A binder at this site on an N-acetyltransferase domain-containing protein has to cover a helical surface of mixed chemistry. Small alanines, which offer little to grip, lie among bulky nonpolar side chains, a histidine and positively charged arginines. The problem is to bury the greasy parts without leaving polar groups short of partners.

Target sequence: MTGLSFRTAVAADLPRVVALIADDAIARSRTGEVGPPHEAAFASIDADPHNELVVVELDGEVVGTMQLTVIPGISRNGASRLLVEAVRVDRRLRGQGVGRAMMAWAHAWGVARGCTLAQLTSDKQRADAHRFYRSIGYEQSHEGFKRPLPPR

Starting binder, an 89-residue minibinder: SKEEERRIAPFLVALEFLAVAMEKALKEGISKEEEEQWKRDAELLAVIYFPDPKEKEKFIKIAEEVADFLKKGGTAEEGMKKAREKAKQ

Modelled complex:
């Protein structure tokens, strides 16, 4: 597969990014509904030098997205961590190496910014995703805990 | 040099990714399909990172040498040490 390219998302990408994140039914719609919360989140990401919303294009069409964050830390001898989130590939292109290329690109992105560790979380029920991440060197060494916080 | 090391850093990160993936697949009993996918991944990373055909060919050659080293029982860490030296040439 040739013609993949990576770039920072722009506001015009939001409908496509939201569609890619929404679920496995993405193939029925290439655009998602964008509202004020998405616009505010994008503005915050765009303004944050430690954060990047990335899109991957194939022949000019956005076919994948991920969000990358540099997390400075005191633990681990002051090492910065790369957090990889919301990795999504267009359903029609799955199994063709796009996800692997995205992760390799994410690792290069993090190394360039001083990260020495990459981390992510995956839903406990996603055995296919767990197998994928293990196949590229991730260890399932920790537990994830999530809790809602009250609204503002 | 510092400039050469900065120049080869994306090369080495992409190679390390491929080396770790091959090492993991070998430990679990690599299939023909997994090996073919690995070769496709190497080609894809080469195209993404190296528009110069000469650098692209160099990347793929080194990646295959690392894979052969791993198939003979080497580790990804050892293979990457050898690859770093070749990347500087």
């Amino acid at each position: 597969m040739t013609g993949l390219s990576f770039r920072t998302a722009v506001a015009a990408d939001l409908p496509r990014v939201v569609a890619l994140i929404a679920d496995d039914a993405i193939a029925r719609s290439r655009t998602g509904e964008v509202g004020p919360p998405h616009e505010a989140a994008f503005a915050s990401i765009d303004a944050d030098p430690h954060n990047e919303l990335v899109v991957v294009e194939l022949d000019g069409e956005v076919v994948g997205t991920m969000q990358l964050t540099v997390i400075p830390g005191i633990s681990r001898n002051g090492a910065s961590r790369l957090l990889v989130e919301a990795v999504r590939v267009d359903r029609r292109l799955r199994g063709q190496g796009v996800g692997r290329a995205m992760m390799a690109w994410a690792h290069a992105w993090g190394v360039a910014r001083g990260c020495t560790l990459a981390q992510l979380t995956s839903d406990k029920q996603r055995a296919d995703a767990h197998r994928f991440y293990r196949s590229i060197g991730y260890e399932q060494s920790h537990e994830g805990f999530k809790r809602p916080l009250p609204p503002r | 040099s510092k400039e050469e090391e900065r120049r080869i850093a994306p090369f080495l990160v992409a190679l390390e990714f491929l080396a770790v993936a091959m090492e993991k697949a070998l430990k679990e009993g690599i299939s023909k399909e997994e090996e073919e996918q690995w070769k496709r991944d190497a080609e894809l990373l080469a195209v993404i990172y190296f528009p110069d055909p000469k650098e692209k060919e160099k990347f793929i050659k080194i990646a295959e040498e690392v894979a052969d080293f791993l198939k003979k029982g080497g580790t990804a860490e050892e293979g990457m040490k050898k690859a770093r030296e070749k990347a500087k040439q």

The binding outcomes described here rest on scoring the interfaces of predicted structures, so both structures and outcomes are computed rather than measured.

At the start, the binder's first helix lays Val13 against target His107, Ala108 and Val111, and Phe17 across Arg100, Met103, Ala104, His107 and Ile136. Its Lys24 reaches target Ser135 and Gly137. From the binder's second helix, Asp41 forms a salt bridge with target Arg100, Leu44 and Ile48 meet the target's N-terminal segment, Leu45 covers Ala101 and Ala104, and Tyr49 rests against Trp105. This design is the first baseline, the running best on which each trial is built and against which it is judged.

Trial 1 makes the substitution W38F, which is predicted to diminish binding sharply. Binder Trp38, in the second helix, has no lasting contact with the target, yet the variant cannot be placed reliably. Contacts do not explain this. The larger ring may support the binder's own fold.

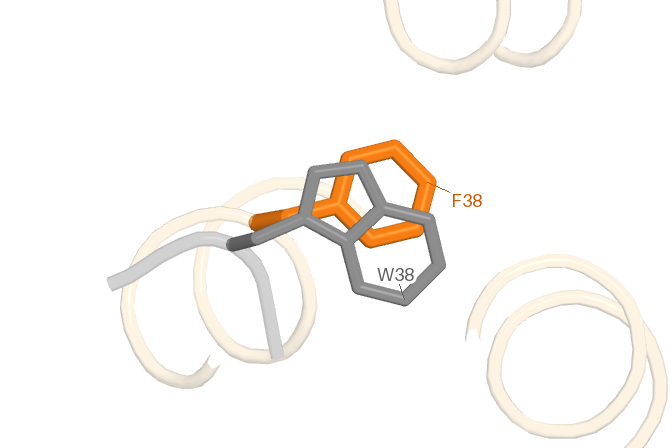
W38F, with no target residue near enough to draw; close-ups show the old side chain in gray, the new one in orange and target residues in blue. Only one of the repeated predictions is pictured each time, with dashes for its possible hydrogen bonds; the text goes by what most predictions agree on, which may be fewer bonds.

Trial 2 combines P10L, K24N and P51K, for a predicted gain. Binder Lys24 lies against target Ser135 and Gly137, whereas the shorter Asn24 keeps the Ser135 contact and hydrogen-bonds to the backbone of Arg134 and Ser135. An amide suits such a spot, where a target helix ends and backbone groups are likely to be available. Binder Leu10 just grazes target Ala108, Lys51 stays clear in a loop, and Ile48 loses touch with target Leu4. The hydrogen bonding is a plausible cause, though no substitution is isolated. All three enter the baseline.

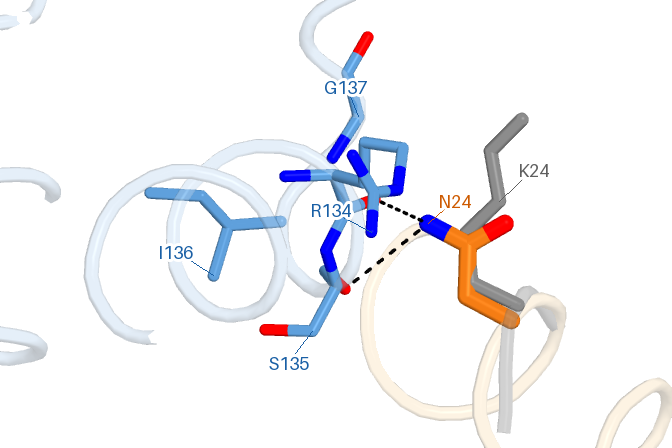
K24N beside target Arg134, Ser135, Ile136 and Gly137.

In trial 3, L10Q, V20E and T75S bring a large predicted loss, with no dependable model of the complex. In the baseline, binder Leu10 brushes target Ala108, Val20 skims Ser135, Ile136 and Gly137, and the loop residue Thr75 makes no regular contact. Two nonpolar side chains at the interface become polar at once, and this trial alone cannot divide the blame.

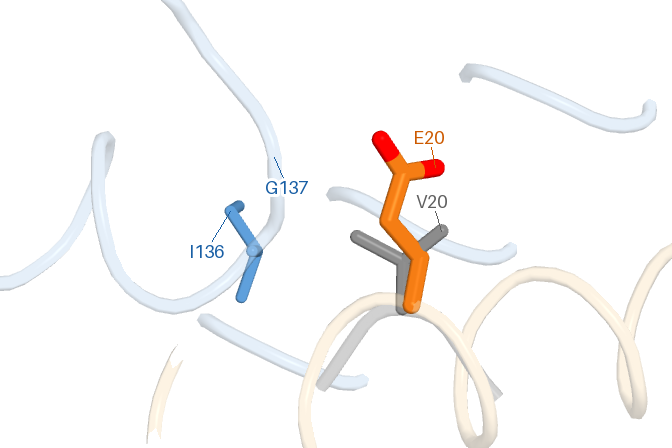
V20E near target Ile136 and Gly137.

Trial 4 tests F17L, and predicted affinity decreases. Binder Leu17 still meets target Arg100, Met103, Ala104 and Ile136, but it misses His107, which the phenyl ring reaches. Elsewhere, binder Val20, Leu44 and Val47 pick up contacts, while Leu44 gives up target Ala101 and Tyr49 gives up Ala108. Leucine preserves the nonpolar character, so the likely shortfall is in reach and flat aromatic surface.

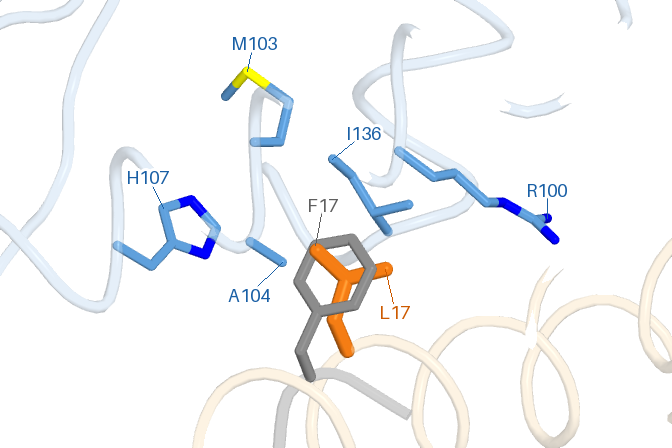
F17L among target Arg100, Met103, Ala104, His107 and Ile136.

Trial 5 introduces F17W, N24W and L45W, which together are predicted to diminish binding severely. No trustworthy bound arrangement emerges. Tryptophan replaces the binder's central phenyl ring, its hydrogen-bonding Asn24 and the leucine over target Ala104. Crowding is a reasonable guess, as is the loss of the amide, but the effects cannot be separated.

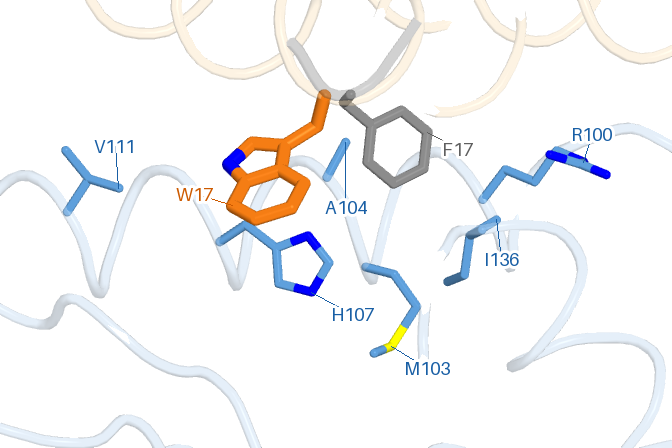
F17W with target Arg100, Met103, Ala104, His107, Val111 and Ile136.

With V20L, D41K and L45I in trial 6, predicted affinity decreases steeply. The binder's position becomes uncertain. Its Asp41 normally pairs with target Arg100, and lysine would turn that attraction into repulsion. The other substitutions reshape nonpolar side chains near target Ile136 and Ala104, and may also contribute.

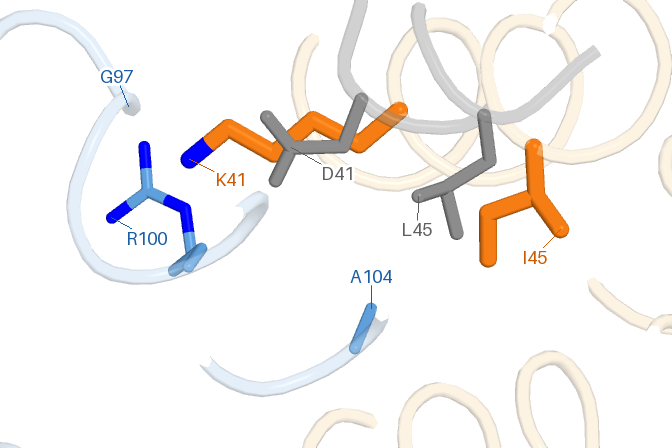
D41K and L45I near target Gly97, Arg100 and Ala104, with the variant laid onto the earlier design's pose.

Trial 7 makes F17V alone, and the result is a large predicted loss. The modelled complex is too uncertain to supply new contacts. Valine is shorter than leucine and probably cannot span the patch from target Arg100 to His107 and Ile136. At binder position 17, the predicted penalty grows as the side chain shrinks from phenylalanine through leucine to valine.

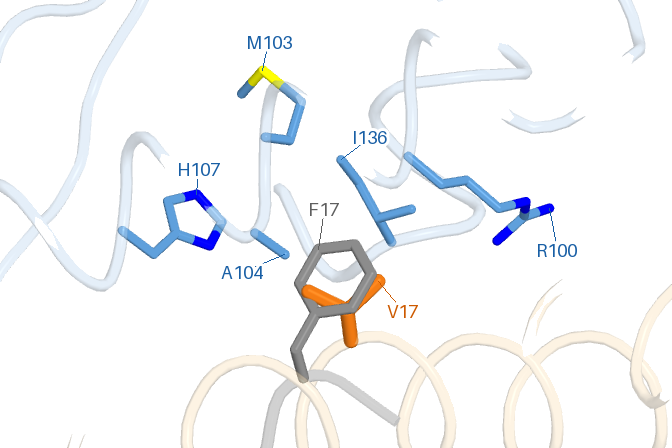
F17V facing target Arg100, Met103, Ala104, His107 and Ile136.

D41Y, in trial 8, is predicted to diminish binding greatly. The variant finds no convincing placement. Tyrosine removes the binder carboxylate that pairs with target Arg100 and puts a bulky neutral ring in its place. Since the lysine variant also lacks this charge, the salt bridge appears important, although poor fit could add to the damage.

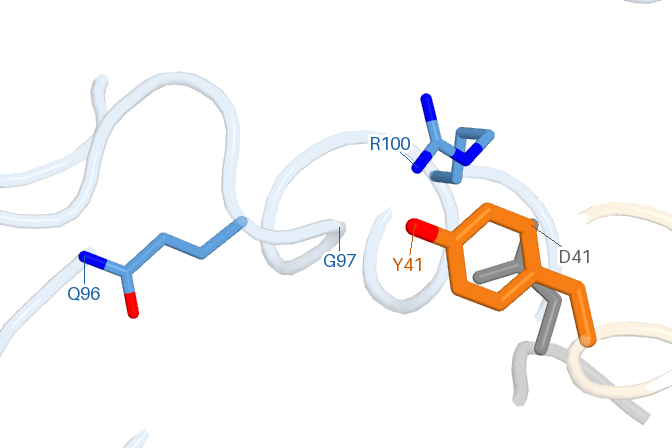
D41Y near target Gln96, Gly97 and Arg100, with the variant superimposed on the earlier design's pose.

Trial 9 tries V13H, and predicted affinity decreases sharply. Binder Val13 nestles against target His107, Ala108 and Val111, whereas the histidine variant has no well-defined bound position. A larger, polar ring is probably ill suited to a spot that a compact hydrocarbon fills.

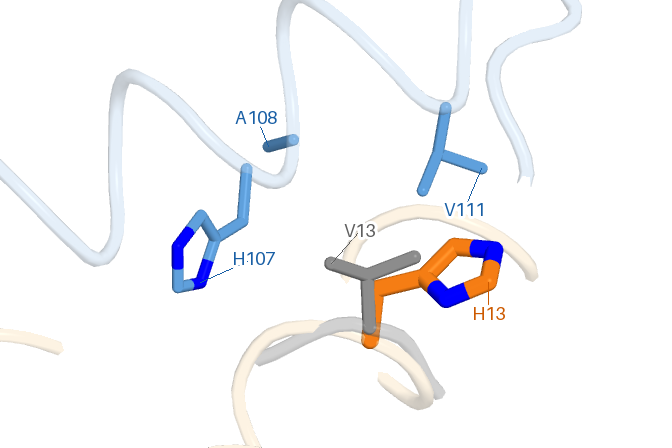
V13H against target His107, Ala108 and Val111.

In trial 10, F17V, A21S and Q37Y give a heavy predicted loss, and the model of the complex is unreliable. In the baseline, binder Ala21 lightly meets target Ser135, and Gln37 lies along Arg100. F17V is already predicted to be very costly by itself, so little can be learned about its companions.

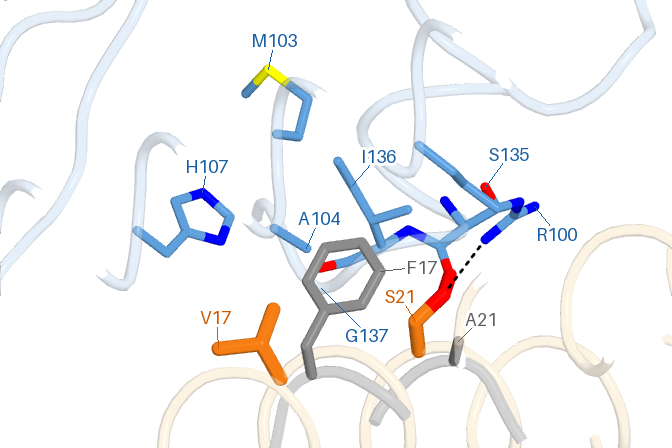
F17V and A21S with target Arg100, Met103, Ala104, His107, Ser135, Ile136 and Gly137.

Trial 11 brings together F17Y, V20P and N24S, which are predicted to diminish binding drastically. The binder cannot be positioned with any assurance. Its first helix acquires a hydroxyl on the ring facing target Met103 and Ile136, a proline that may disturb the backbone, and a serine that may be too short to match the hydrogen bonding of Asn24. Any of these could be responsible.

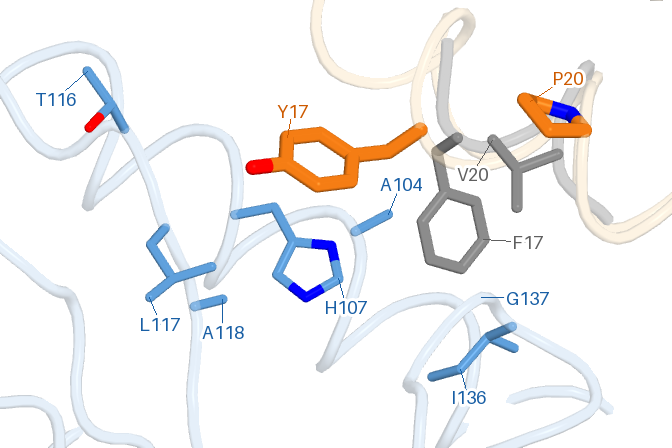
F17Y and V20P with target residues including Ala104, His107, Ile136 and Gly137.

Trial 12 takes V20E by itself, for a large predicted loss. Binder Val20 only skims target Ser135, Ile136 and Gly137, yet glutamate leaves no credible bound model. A carboxylate here may be partly shielded from water with no positive partner. This substitution would suffice to account for trial 3, and it shows that a light contact can still be a demanding position.

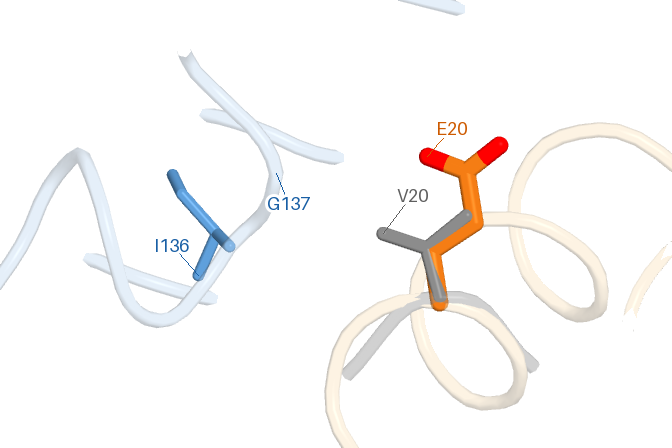
V20E next to target Ile136 and Gly137.

Trial 13 makes V47P, which is predicted to boost binding. In the binder's second helix, Val47 grazes target Thr2, while Pro47 brushes Gly3 and Leu4. The larger changes lie elsewhere. Binder Ala14 and Leu18 now meet target Ala104, and Ala21 meets Ile136, while Val13 loses His107, Phe17 loses Arg100, and Asn24 loses its hydrogen bond to Arg134. Proline may adjust the helix and reseat the binder, though this mixed exchange does not clearly explain the result. V47P joins the baseline.

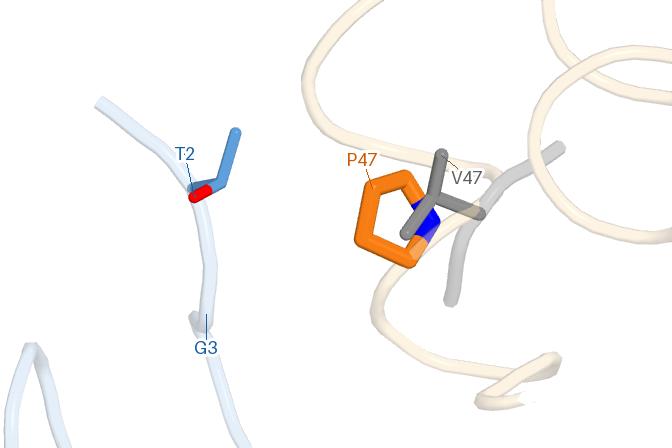
V47P near target Thr2 and Gly3.

L10Y, F17W and Q37N make up trial 14, in which predicted affinity decreases greatly. No believable complex results. Larger rings replace binder Leu10, which now rests on target Ala108, and Phe17, while the side chain beside target Arg100 is shortened. Both variants containing Trp17 fare badly, which suggests limited room, but neither isolates it.

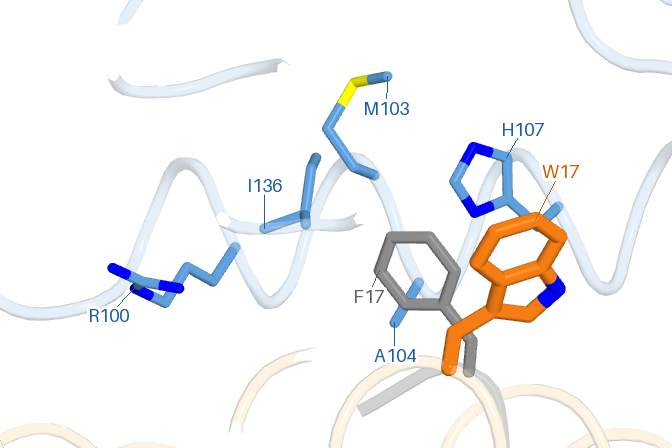
F17W amid target Arg100, Met103, Ala104, His107 and Ile136.

Trial 15 makes Y49F and yields a predicted gain. In the baseline, binder Tyr49 contacts target Trp105, whereas Phe49 covers Ala104 and Ala108 as well. Removing the hydroxyl probably lets the ring settle onto this nonpolar patch without burying a polar group. The binder's first helix also recovers the His107, Arg100 and Arg134 interactions lost in trial 13, while Leu10, Ala14 and Leu18 give up their contacts with the target's alanines. Phe49 is carried forward.

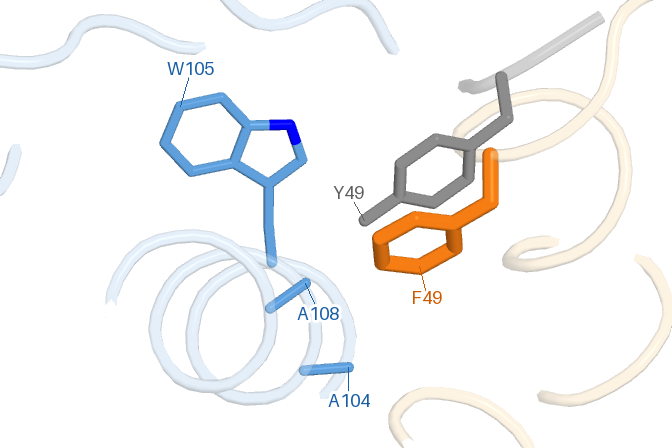
Y49F against target Ala104, Trp105 and Ala108.

In trial 16, A9Q, F11M and Q37E are predicted to boost binding. Binder Gln37 already lies along target Arg100, and the similarly shaped Glu37 adds a salt bridge alongside that of Asp41. Binder Gln9 reaches target Val111, which Ala9 does not, and position 11 stays out of contact. The charge pairing is an attractive explanation, but the credit belongs to the set, and all three pass into the baseline.

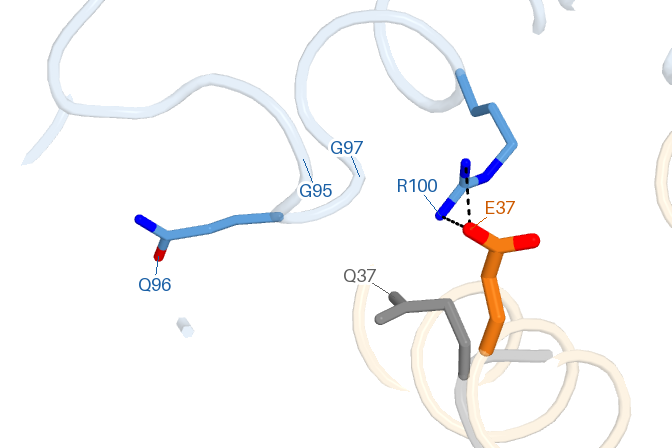
Q37E with target Gly95, Gln96, Gly97 and Arg100.

Trial 17 tests L45M, which leaves predicted binding essentially unchanged. Binder Leu45 touches target Ala101 and Ala104. Met45 retains only Ala104, and nearby Phe49 slips off Ala108. A flexible nonpolar side chain of similar size seems to be tolerated without offering an advantage, so the baseline keeps leucine.

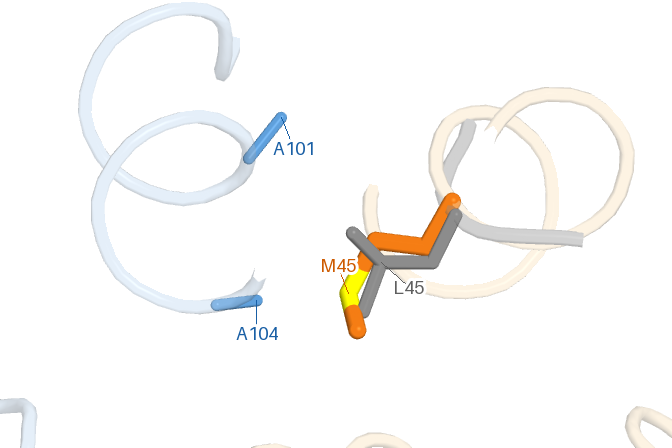
L45M over target Ala101 and Ala104.

The best design overall comes from trial 16 and carries A9Q, P10L, F11M, K24N, Q37E, V47P, Y49F and P51K. Its interface is modelled with confidence, and its predicted affinity is far higher than that of the starting design.

Final sequence: SKEEERRIQLMLVALEFLAVAMENALKEGISKEEEEEWKRDAELLAPIFFKDPKEKEKFIKIAEEVADFLKKGGTAEEGMKKAREKAKQ

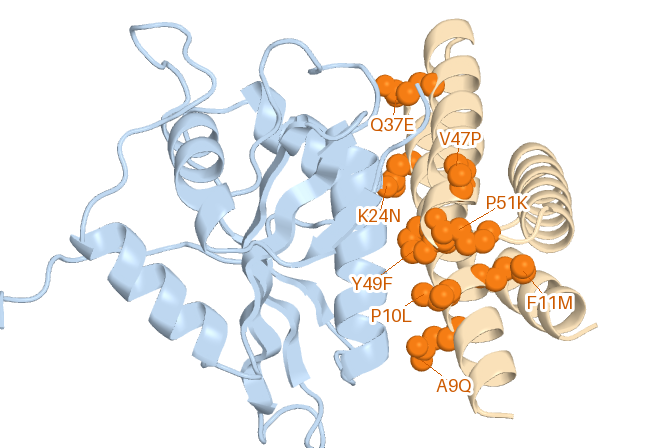
The whole final complex, with the target in pale blue, the binder in pale orange and side chains that differ from the start as orange spheres.

For this target, the predictions favor a closely fitted nonpolar center with polar partners at its edges. The center calls for phenylalanine at binder position 17, spanning target Met103, Ala104, His107 and Ile136, and another at 49, over Ala104, Trp105 and Ala108. Compact Val13 suits the spot beside target Val111, and leucine or methionine serves at binder position 45. Binder Leu44 and Ile48 cover the target's N-terminal segment, though neither is varied, and the neighboring position 47 does better with proline than valine.

At the edges, the predictions favor acidic side chains at binder positions 41 and 37 facing target Arg100, and asparagine at 24 for the backbone of Arg134 and Ser135. The support for Glu37 and Asn24 comes only from combined substitutions. The predictions argue against shrinking Phe17, placing histidine at 13 or an acid at 20, and giving up the carboxylate at 41. They also favor keeping binder Trp38, even though it has no steady contact with the target.